# Shaping an antibody Fv against Bacteroidales sigma-70

A tryptophan on a helix, with greasy side chains on one hand and charged ones on the other, marks the site studied here. The target is RNA polymerase subunit sigma-70 from Bacteroidales, and the binder is an antibody Fv. All structures and binding effects below come from prediction, not measurement.

Target sequence: MDENFDFEQIFKAYYTQLYCFAKQMIIDEQECHDIVCEAYEDVWRNISTIRKETVKAYLYACVRNKSINRLRHRNTHRQYLEYCKKMTDPYAHNDELNERLERERLINEAVETMKPPIGDVLRACFIDGKKYAEIAQEMGISLSLVKKYMVKAMANIRENIQKRLKS

Starting Fv: VH: EVQLQESGPGLVKPSETLSLTCTVSGFSLTSYLVSWVRQPPGKGLEWLGVMFASGSAVYNSVFKSRLTISKDNSKNQVSLKLSSVTAADTAVYYCARSGLFRPVLDYWGQGTLVTVSS VL: DIVLTQSPDSLAVSLGERATINCRASESLYKFDVNFLHWFQQKPGQPPKLLIYRASKRASGIPDRFSGSGSRTDFTLTISSLQAEDVAVYYCHQDLPNPQTFGGGTKVEIK

Predicted structure:
Amino acid sequence: MDENFDFEQIFKAYYTQLYCFAKQMIIDEQECHDIVCEAYEDVWRNISTIRKETVKAYLYACVRNKSINRLRHRNTHRQYLEYCKKMTDPYAHNDELNERLERERLINEAVETMKPPIGDVLRACFIDGKKYAEIAQEMGISLSLVKKYMVKAMANIRENIQKRLKS
Amino acid sequence: EVQLQESGPGLVKPSETLSLTCTVSGFSLTSYLVSWVRQPPGKGLEWLGVMFASGSAVYNSVFKSRLTISKDNSKNQVSLKLSSVTAADTAVYYCARSGLFRPVLDYWGQGTLVTVSS
Amino acid sequence: DIVLTQSPDSLAVSLGERATINCRASESLYKFDVNFLHWFQQKPGQPPKLLIYRASKRASGIPDRFSGSGSRTDFTLTISSLQAEDVAVYYCHQDLPNPQTFGGGTKVEIK
């Protein structure tokens, strides 16, 4: 009965991280929310076989798989789908710190190829972990314009991937 | 103010389908779970199933072949259908909420009595 | 399915005295360093009301005369000083594996 232990607070703390992880693949905010909720529901459905030591990794795997499946079902361009699979591949990273640093490096690299303010919106979302409404308020622009810039940012990433594969 | 309210016909004939609606307010069905629980008169509580925020459901295996739980997020409603009812299905039916991070039934509706009789 | 066995089935206690209700689970309810065992109070004509969650935590607005203890398979609800308003049926509940299950209930009356 330790007052410092709060089962709900531990799981609640993972929510934001999982949401930001989903946003690396899925642009729609409601869809990201739904994917993260589904991952938690999978935990509850399978709670008897999941261990405390592995539940965070289990949640990330659920979010990754559900995001990839959503992209596949909408006939997402295969090169973008492969990029998302590689960027989020848990086998490419043995350490959460190293994985985070590599993701930040890739995002920073992509931002350098984009015109402001598109790159600024991408950085604020993916590196700083800000919600679109926060970005809109801080940049003094509408929520719809933030969403439009994110669409452009993701399109630019897809196009750059296609160019790299051709060269 | 979190509220749940059950509604539906109080009388259902044997072999027909029992149909109930839980109307919720003060929270979103996209972020919370809703369970159905029943209580036969003078008896204990029996969990029927849960509607997840995602729209999937899990059923008590005793009722699985006869039970459907569905929801409409825009109407703030969770529905229960139990087919092929008998007198044994006479009970007070409750809907109850639980959170995504705390799956404890913290808010309950007032319940609605459904009587199965010819 | 996890069976929850409550004892006694009914209990008569004088005002101001201690009431003790037991719940035994057929399998351990301990996971993630918590117990998935909860206690509900149901007064006549009312829905169940959450009293204790995770074996020992009082829900919001519940008087401190209600306490829960126990772990894994053996749990206890204690009312330290019974009040007239505590006349009710008390249920234990588990939500670790589906299906969720309830104990058979313990009716508490004033002696």
């Amino acid at each position: 009965m330790d007052e410092n232990f709060d089962f709900e607070q531990i799981f609640k703390a993972y929510y934001t991280q999982l949401y930001c992880f989903a946003k690396q693949m899925i642009i729609d905010e409601q869809e990201c929310h739904d994917i993260v909720c589904e991952a938690y529901e999978d935990v509850w459905r399978n709670i008897s076989t999941i261990r405390k030591e592995t539940v965070k990794a289990y949640l990330y795997a659920c979010v990754r798989n559900k995001s990839i499946n959503r992209l596949r079902h909408r006939n997402t361009h295969r090169q973008y789908l492969e990029y998302c699979k590689k960027m989020t591949d848990p086998y490419a990273h043995n350490d959460e710190l190293n994985e985070r640093l590599e993701r930040e490096r890739l995002i920073n690299e992509a931002v350098e190829t984009m015109k402001p303010p598109i790159g600024d919106v991408l950085r604020a979302c993916f590196i700083d972990g800000k919600k679109y409404a926060e970005i809109a308020q801080e940049m003094g622009i509408s929520l719809s314009l933030v969403k439009k810039y994110m669409v452009k940012a993701m399109a630019n990433i897809r196009e750059n991937i296609q160019k790299r594969l051709k060269s | 103010e979190v509220q749940l309210q059950e509604s539906g016909p109080g009388l259902v004939k044997p072999s027909e389908t029992l149909s109930l609606t839980c109307t919720v307010s003060g929270f979103s069905l996209t972020s919370y779970l809703v369970s159905w629980v029943r209580q036969p008169p003078g008896k204990g509580l029996e969990w029927l199933g849960v509607m997840f925020a995602s729209g999937s459901a899990v059923y008590n295996s005793v009722f699985k072949s006869r039970l459907t739980i569905s929801k409409d997020n825009s109407k703030n409603q969770v529905s229960l259908k139990l087919s092929s009812v008998t007198a044994a299905d006479t009970a007070v039916y409750y809907c109850a909420r639980s959170g995504l991070f705390r799956p404890v039934l913290d808010y309950w509706g007032q319940g609605t009595l459904v009587t199965v009789s010819s | 399915d996890i069976v929850l066995t409550q004892s006694p089935d009914s209990l008569a206690v004088s005002l101001g005295e201690r009431a003790t209700i037991n719940c035994r689970a057929s399998e351990s309810l301990y996971k993630f360093d918590v117990n998935f065992l909860h206690w509900f109070q149901q007064k006549p004509g009312q829905p169940p009301k959450l009293l204790i969650y995770r074996a020992s935590k009082r829900a919001s607005g519940i008087p401190d005369r209600f306490s829960g203890s126990g772990s894994r398979t053996d749990f206890t609800l204690t009312i330290s000083s019974l009040q007239a308003e505590d006349v009710a049926v008390y249920y234990c509940h588990q939500d670790l594996p589906n299906p969720q299950t309830f104990g058979g209930g313990t009716k508490v009356e004033i002696k």

Binder residues carry H: for the heavy chain or L: for the light chain, and target residues have no prefix. Numbering is sequential along each chain and follows no antibody scheme.

The tryptophan is W44. At the start, CDR-H3 lies against it and reaches F11, Y15 and Y40. CDR-H2 meets the charged E38, E41 and R45, while CDR-L1 covers F7, I47 and the loop from I50 to K52. Each design is built on, and compared with, the best so far: the incumbent.

## Design 1: L:K31E + L:L96F

With L:K31E + L:L96F, predicted binding is reduced. The CDR-L1 lysine hydrogen-bonds to the backbone of S48 and I50, whereas glutamate only grazes the loop. A carboxylate cannot donate hydrogen bonds to backbone carbonyls, which may explain the loss. In CDR-L3, phenylalanine keeps the leucine's contact with I47 and adds S48, but its own effect cannot be separated.

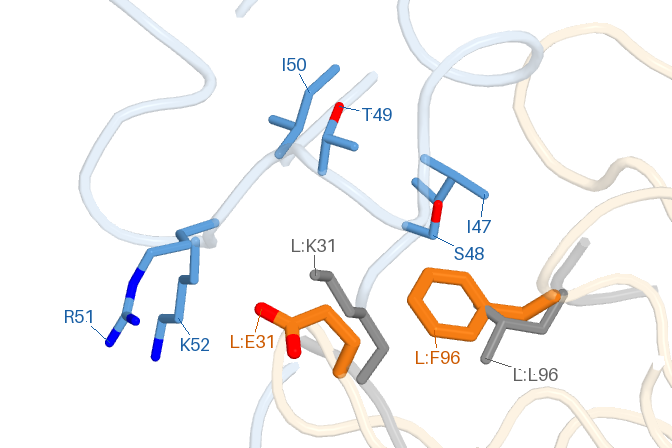
L:K31E and L:L96F beside I47, S48 and I50, with old side chains gray, new ones orange and target residues blue. The close-ups each come from a single predicted structure, whose polar contacts are dashed; the text follows the consensus of the predictions, so the two can differ.

## Design 2: H:S56Q + H:F101R

H:S56Q + H:F101R is expected to reduce affinity sharply. In the incumbent, H:S56 hydrogen-bonds to R45, and H:F101 in CDR-H3 nestles among E8, F11, K12, Y15 and Y40. The changed Fv cannot be placed reliably, so its contacts are unknown. Putting a charge into that largely aromatic pocket is a plausible cause, though the glutamine may contribute.

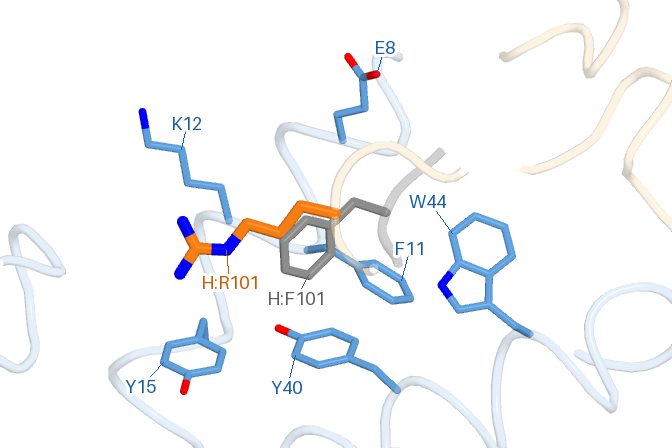
H:F101R with target residues E8, F11, K12, Y15, Y40 and W44.

## Design 3: H:L100V + H:R102Y

Predicted binding is reduced by H:L100V + H:R102Y, both in CDR-H3. Valine preserves the leucine's packing against C37 and Y40 and its backbone hydrogen bond to W44. Tyrosine still touches E8 but cannot form the arginine's salt bridge, and neighboring H:F101 loses contact with E8. Either the shorter side chain at H:100 or the rearrangement around E8 could be responsible.

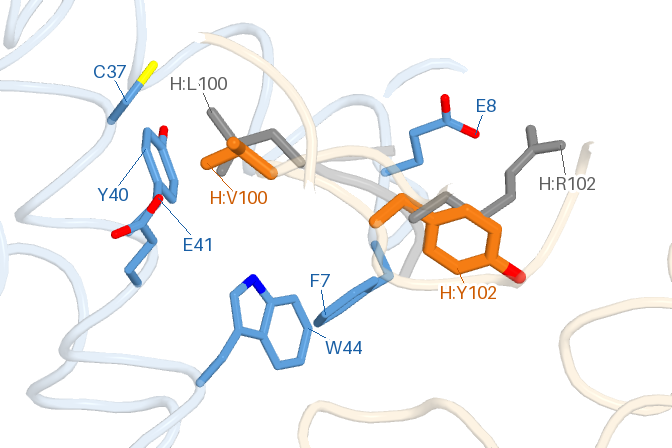
H:L100V and H:R102Y near E8, C37, Y40 and W44.

## Design 4: H:L100K + L:F36N

Combining H:L100K + L:F36N greatly reduces predicted binding. Where leucine rests on C37 and Y40, lysine only brushes H33, C37 and W44. In CDR-L1, asparagine gives up the phenylalanine's contact with F7 and finds no lasting partner. Both changes trade a hydrophobic side chain for a polar one, probably leaving greasy target surface poorly covered.

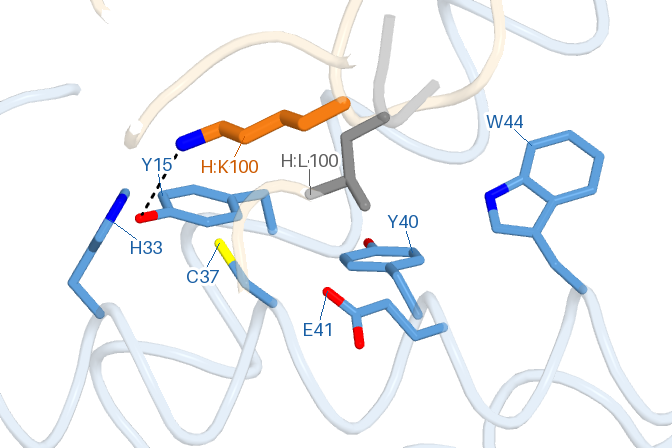
H:L100K among target residues H33, C37, Y40 and W44.

## Design 5: H:V58L + H:L100M

With H:V58L + H:L100M, predicted binding is improved, and both changes enter the incumbent. Methionine keeps C37 and Y40 and also reaches Y15, although the backbone hydrogen bond to W44 drops out. Position H:58 in CDR-H2 only skims R45 with either residue. The contacts suggest that a long, flexible, uncharged side chain suits H:100, but neither change is tested alone.

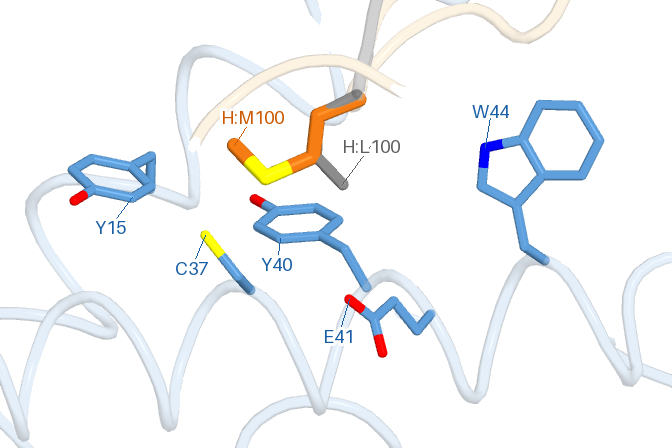
H:L100M alongside Y15, C37, Y40 and W44.

## Design 6: L:F32Y + L:R54K

L:F32Y + L:R54K is expected to reduce affinity. L:F32 sits in a pocket formed by F7, F11, I47, V55 and the I50 to K52 loop. Tyrosine hydrogen-bonds to the backbone of I47 and I50 but loses F11, R51 and V55, perhaps because satisfying its hydroxyl shifts the ring. In CDR-L2, lysine keeps the arginine's salt bridge to D6 but not its packing against F7.

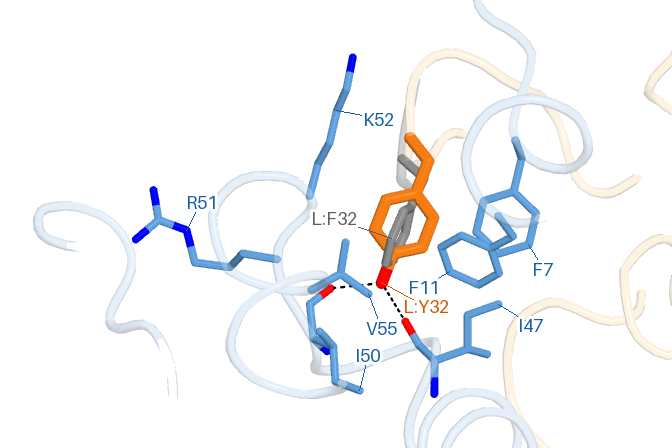
L:F32Y amid F7, F11, I47, I50 and V55.

## Design 7: H:S31E + L:F32E

After H:S31E + L:F32E, predicted binding is much reduced, and no trustworthy model of the complex emerges. H:S31 in CDR-H1 has only a glancing contact with the target's H33, while L:F32 is extensively packed. The likelier cause is therefore the carboxylate at L:32, which would be costly to bury in a hydrophobic pocket.

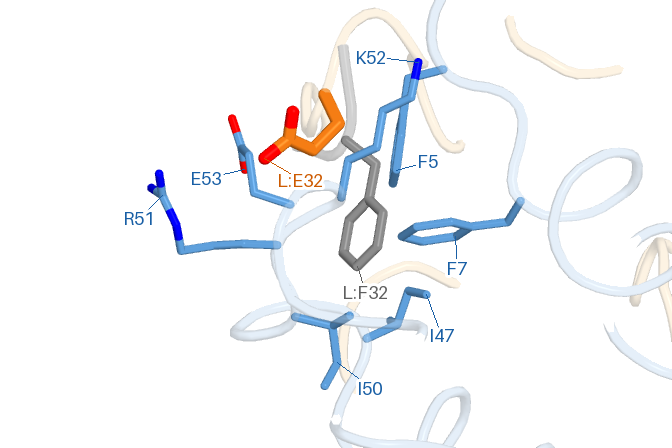
L:F32E with target residues F5, F7, I47, I50 and K52.

## Design 8: H:A57T + L:D95N

H:A57T + L:D95N leaves predicted binding essentially unchanged, so the incumbent stays. Position H:57 hydrogen-bonds to R45 through its backbone, which threonine does just as alanine does. At L:95 in CDR-L3, both residues scarcely reach I47. A few contacts shift elsewhere, but neither side chain appears to do much at the interface.

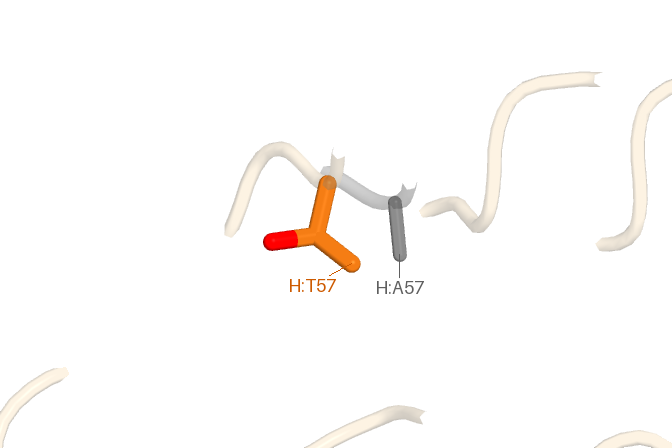
H:A57T, with no target residue near enough to be drawn.

## Design 9: H:R102S + L:L96D

A large reduction in affinity is expected from H:R102S + L:L96D. Serine stays against E8 but lacks the salt bridge. Aspartate stays against I47, placing a charge where leucine offers a hydrophobic match. Either could be costly, and this pair alone cannot apportion the effect.

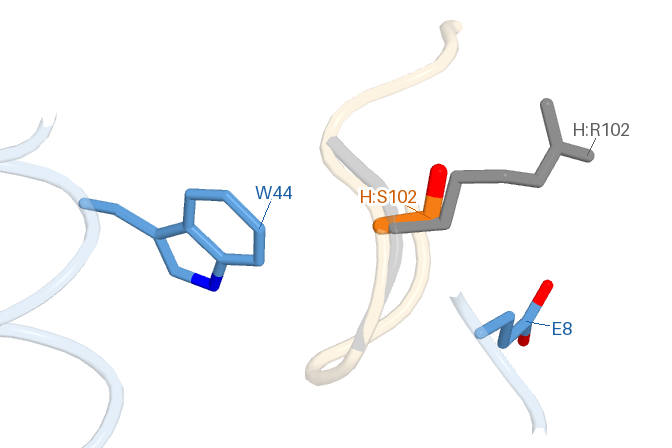
H:R102S near E8 and W44.

## Design 10: H:S31T + H:S54Y

With H:S31T + H:S54Y, predicted binding is reduced. Threonine makes no stable contact, where serine has only a faint one. In CDR-H2, tyrosine reaches D34 and hydrogen-bonds to R70, but surrenders the serine's side-chain hydrogen bond to E41. H:M100 also loses Y15. A bulky neutral ring may gain too little on this acidic patch to repay those losses.

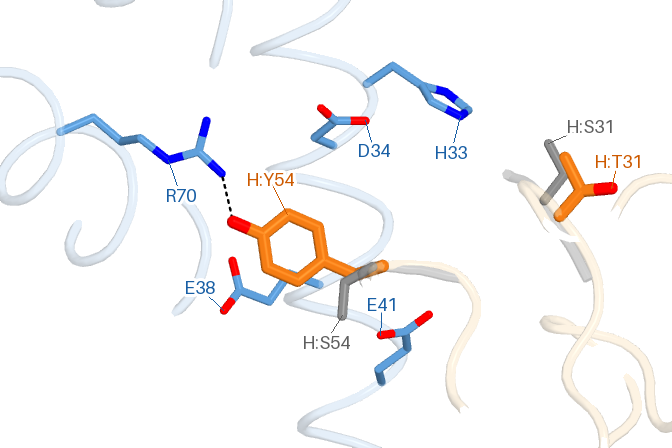
H:S54Y and H:S31T with target residues H33, D34, E38, E41 and R70.

## Design 11: H:F52N + H:F101W

The pair H:F52N + H:F101W reduces predicted binding. Asparagine at H:52 keeps E41 but lets go of R45, and the hydrogen bond from H:S56 to R45 disappears too. Tryptophan gains E8 and a hydrogen bond to the F11 backbone, yet loses Y15 and Y40. The larger ring may fit the pocket less well, although the weaker hold on R45 could matter as much.

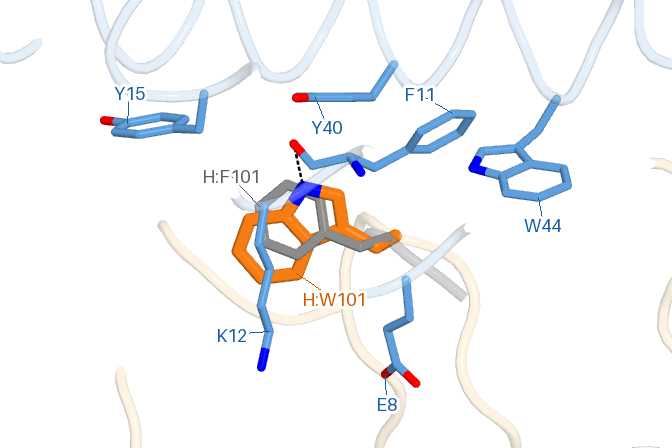
H:F101W beside E8, F11, K12, Y15 and Y40.

## Design 12: H:L33H + H:R102S

Predicted binding is about unchanged by H:L33H + H:R102S, and neither change is kept. Histidine in CDR-H1 touches E41, where leucine has no steady partner. Serine replaces the salt bridge to E8 with a hydrogen bond. Since H:R102S is tolerated here, L:L96D becomes the stronger suspect in design 9, unless the histidine is masking a loss.

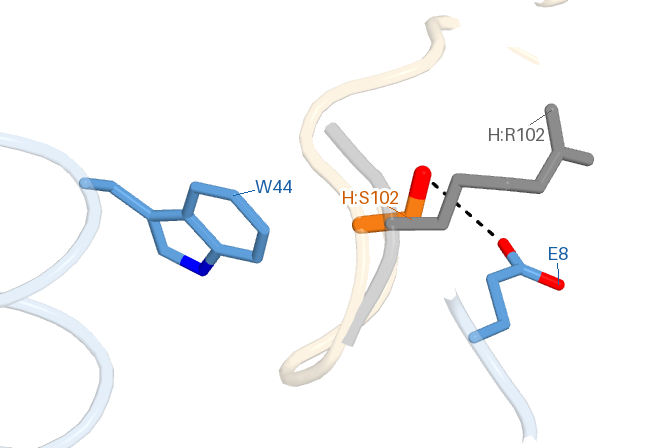
H:R102S shown with E8 and W44.

## Design 13: H:L33Y + H:A53M

H:L33Y + H:A53M is expected to enhance affinity, and this design becomes the incumbent. Unlike leucine, tyrosine at H:33 reaches W44, both packing against it and hydrogen-bonding to it. Alanine at H:53 hardly meets E41 in the previous incumbent, whereas methionine lies against C37 and makes a backbone hydrogen bond to E41. Both changes seem to fill unused space, so the credit cannot be divided.

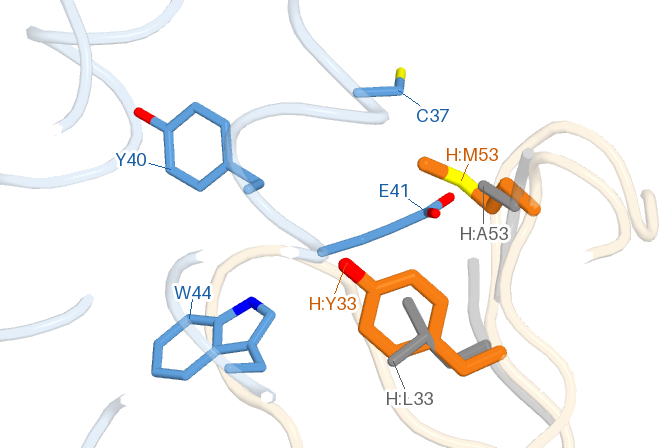
H:L33Y and H:A53M next to C37, Y40, E41 and W44.

## Design 14: L:K31Y + L:D33W

With L:K31Y + L:D33W, predicted binding is strongly reduced. Tyrosine still touches S48 but loses the lysine's hydrogen bonds to the backbone of S48 and I50. Tryptophan spreads over M1, F5 and K52 at the price of the aspartate's salt bridge to K52. Added aromatic surface apparently cannot replace these polar interactions of CDR-L1.

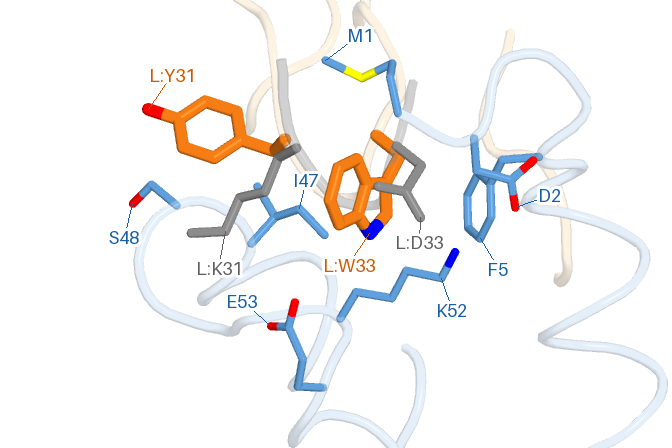
L:K31Y and L:D33W near M1, F5, S48 and K52.

## Design 15: H:S54R + L:R54E

Predicted binding is improved by H:S54R + L:R54E, and both changes are kept. Arginine at H:54 gives up the serine's hydrogen bonds to E41, but lies along D34, C37 and E38 and forms salt bridges with both acids. That charge pairing may be the compensation tyrosine lacks in design 10. Glutamate at L:54 retains only a trace of the arginine's contact with F7, so its contacts do not explain the gain.

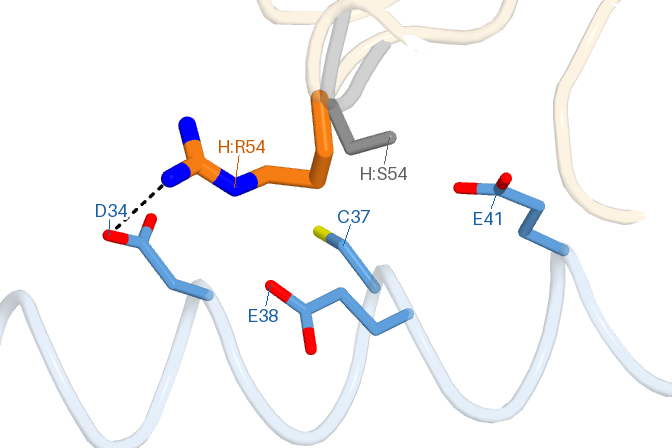
H:S54R with D34, C37, E38 and E41, the old binder laid onto the new pose.

## The resulting Fv

Design 15 is the best overall, with a confidently modelled interface and predicted binding greatly improved over the start. It carries H:L33Y + H:A53M + H:S54R + H:V58L + H:L100M + L:R54E.

Final Fv: VH: EVQLQESGPGLVKPSETLSLTCTVSGFSLTSYYVSWVRQPPGKGLEWLGVMFMRGSALYNSVFKSRLTISKDNSKNQVSLKLSSVTAADTAVYYCARSGMFRPVLDYWGQGTLVTVSS VL: DIVLTQSPDSLAVSLGERATINCRASESLYKFDVNFLHWFQQKPGQPPKLLIYEASKRASGIPDRFSGSGSRTDFTLTISSLQAEDVAVYYCHQDLPNPQTFGGGTKVEIK

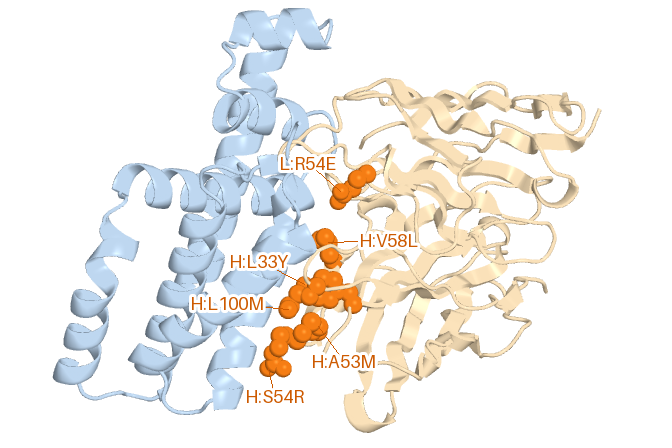
The whole final complex, with the target pale blue, the binder pale orange and side chains that differ from the start as orange spheres.

## What this target wants

Because the changes come in pairs, preferences at single positions are inferences. The predictions favor phenylalanine anchors at H:101, against F11, Y15 and Y40, and at L:32, against F7, I47 and V55. Around these they favor uncharged packing: methionines at H:100 and H:53 near C37, tyrosine at H:33 on W44, phenylalanines at H:52 and L:36, and leucine at L:96 on I47.

Charge is favored where the target offers a partner. That means arginine at H:54 for D34 and E38, lysine at L:31 for the backbone around I50, and aspartate at L:33 for K52. The salt bridge from H:102 to E8 appears dispensable.

The models argue against charged or small polar residues at the hydrophobic contacts, against enlarging the phenylalanine anchors, and against trading the polar interactions of CDR-L1 for aromatic bulk.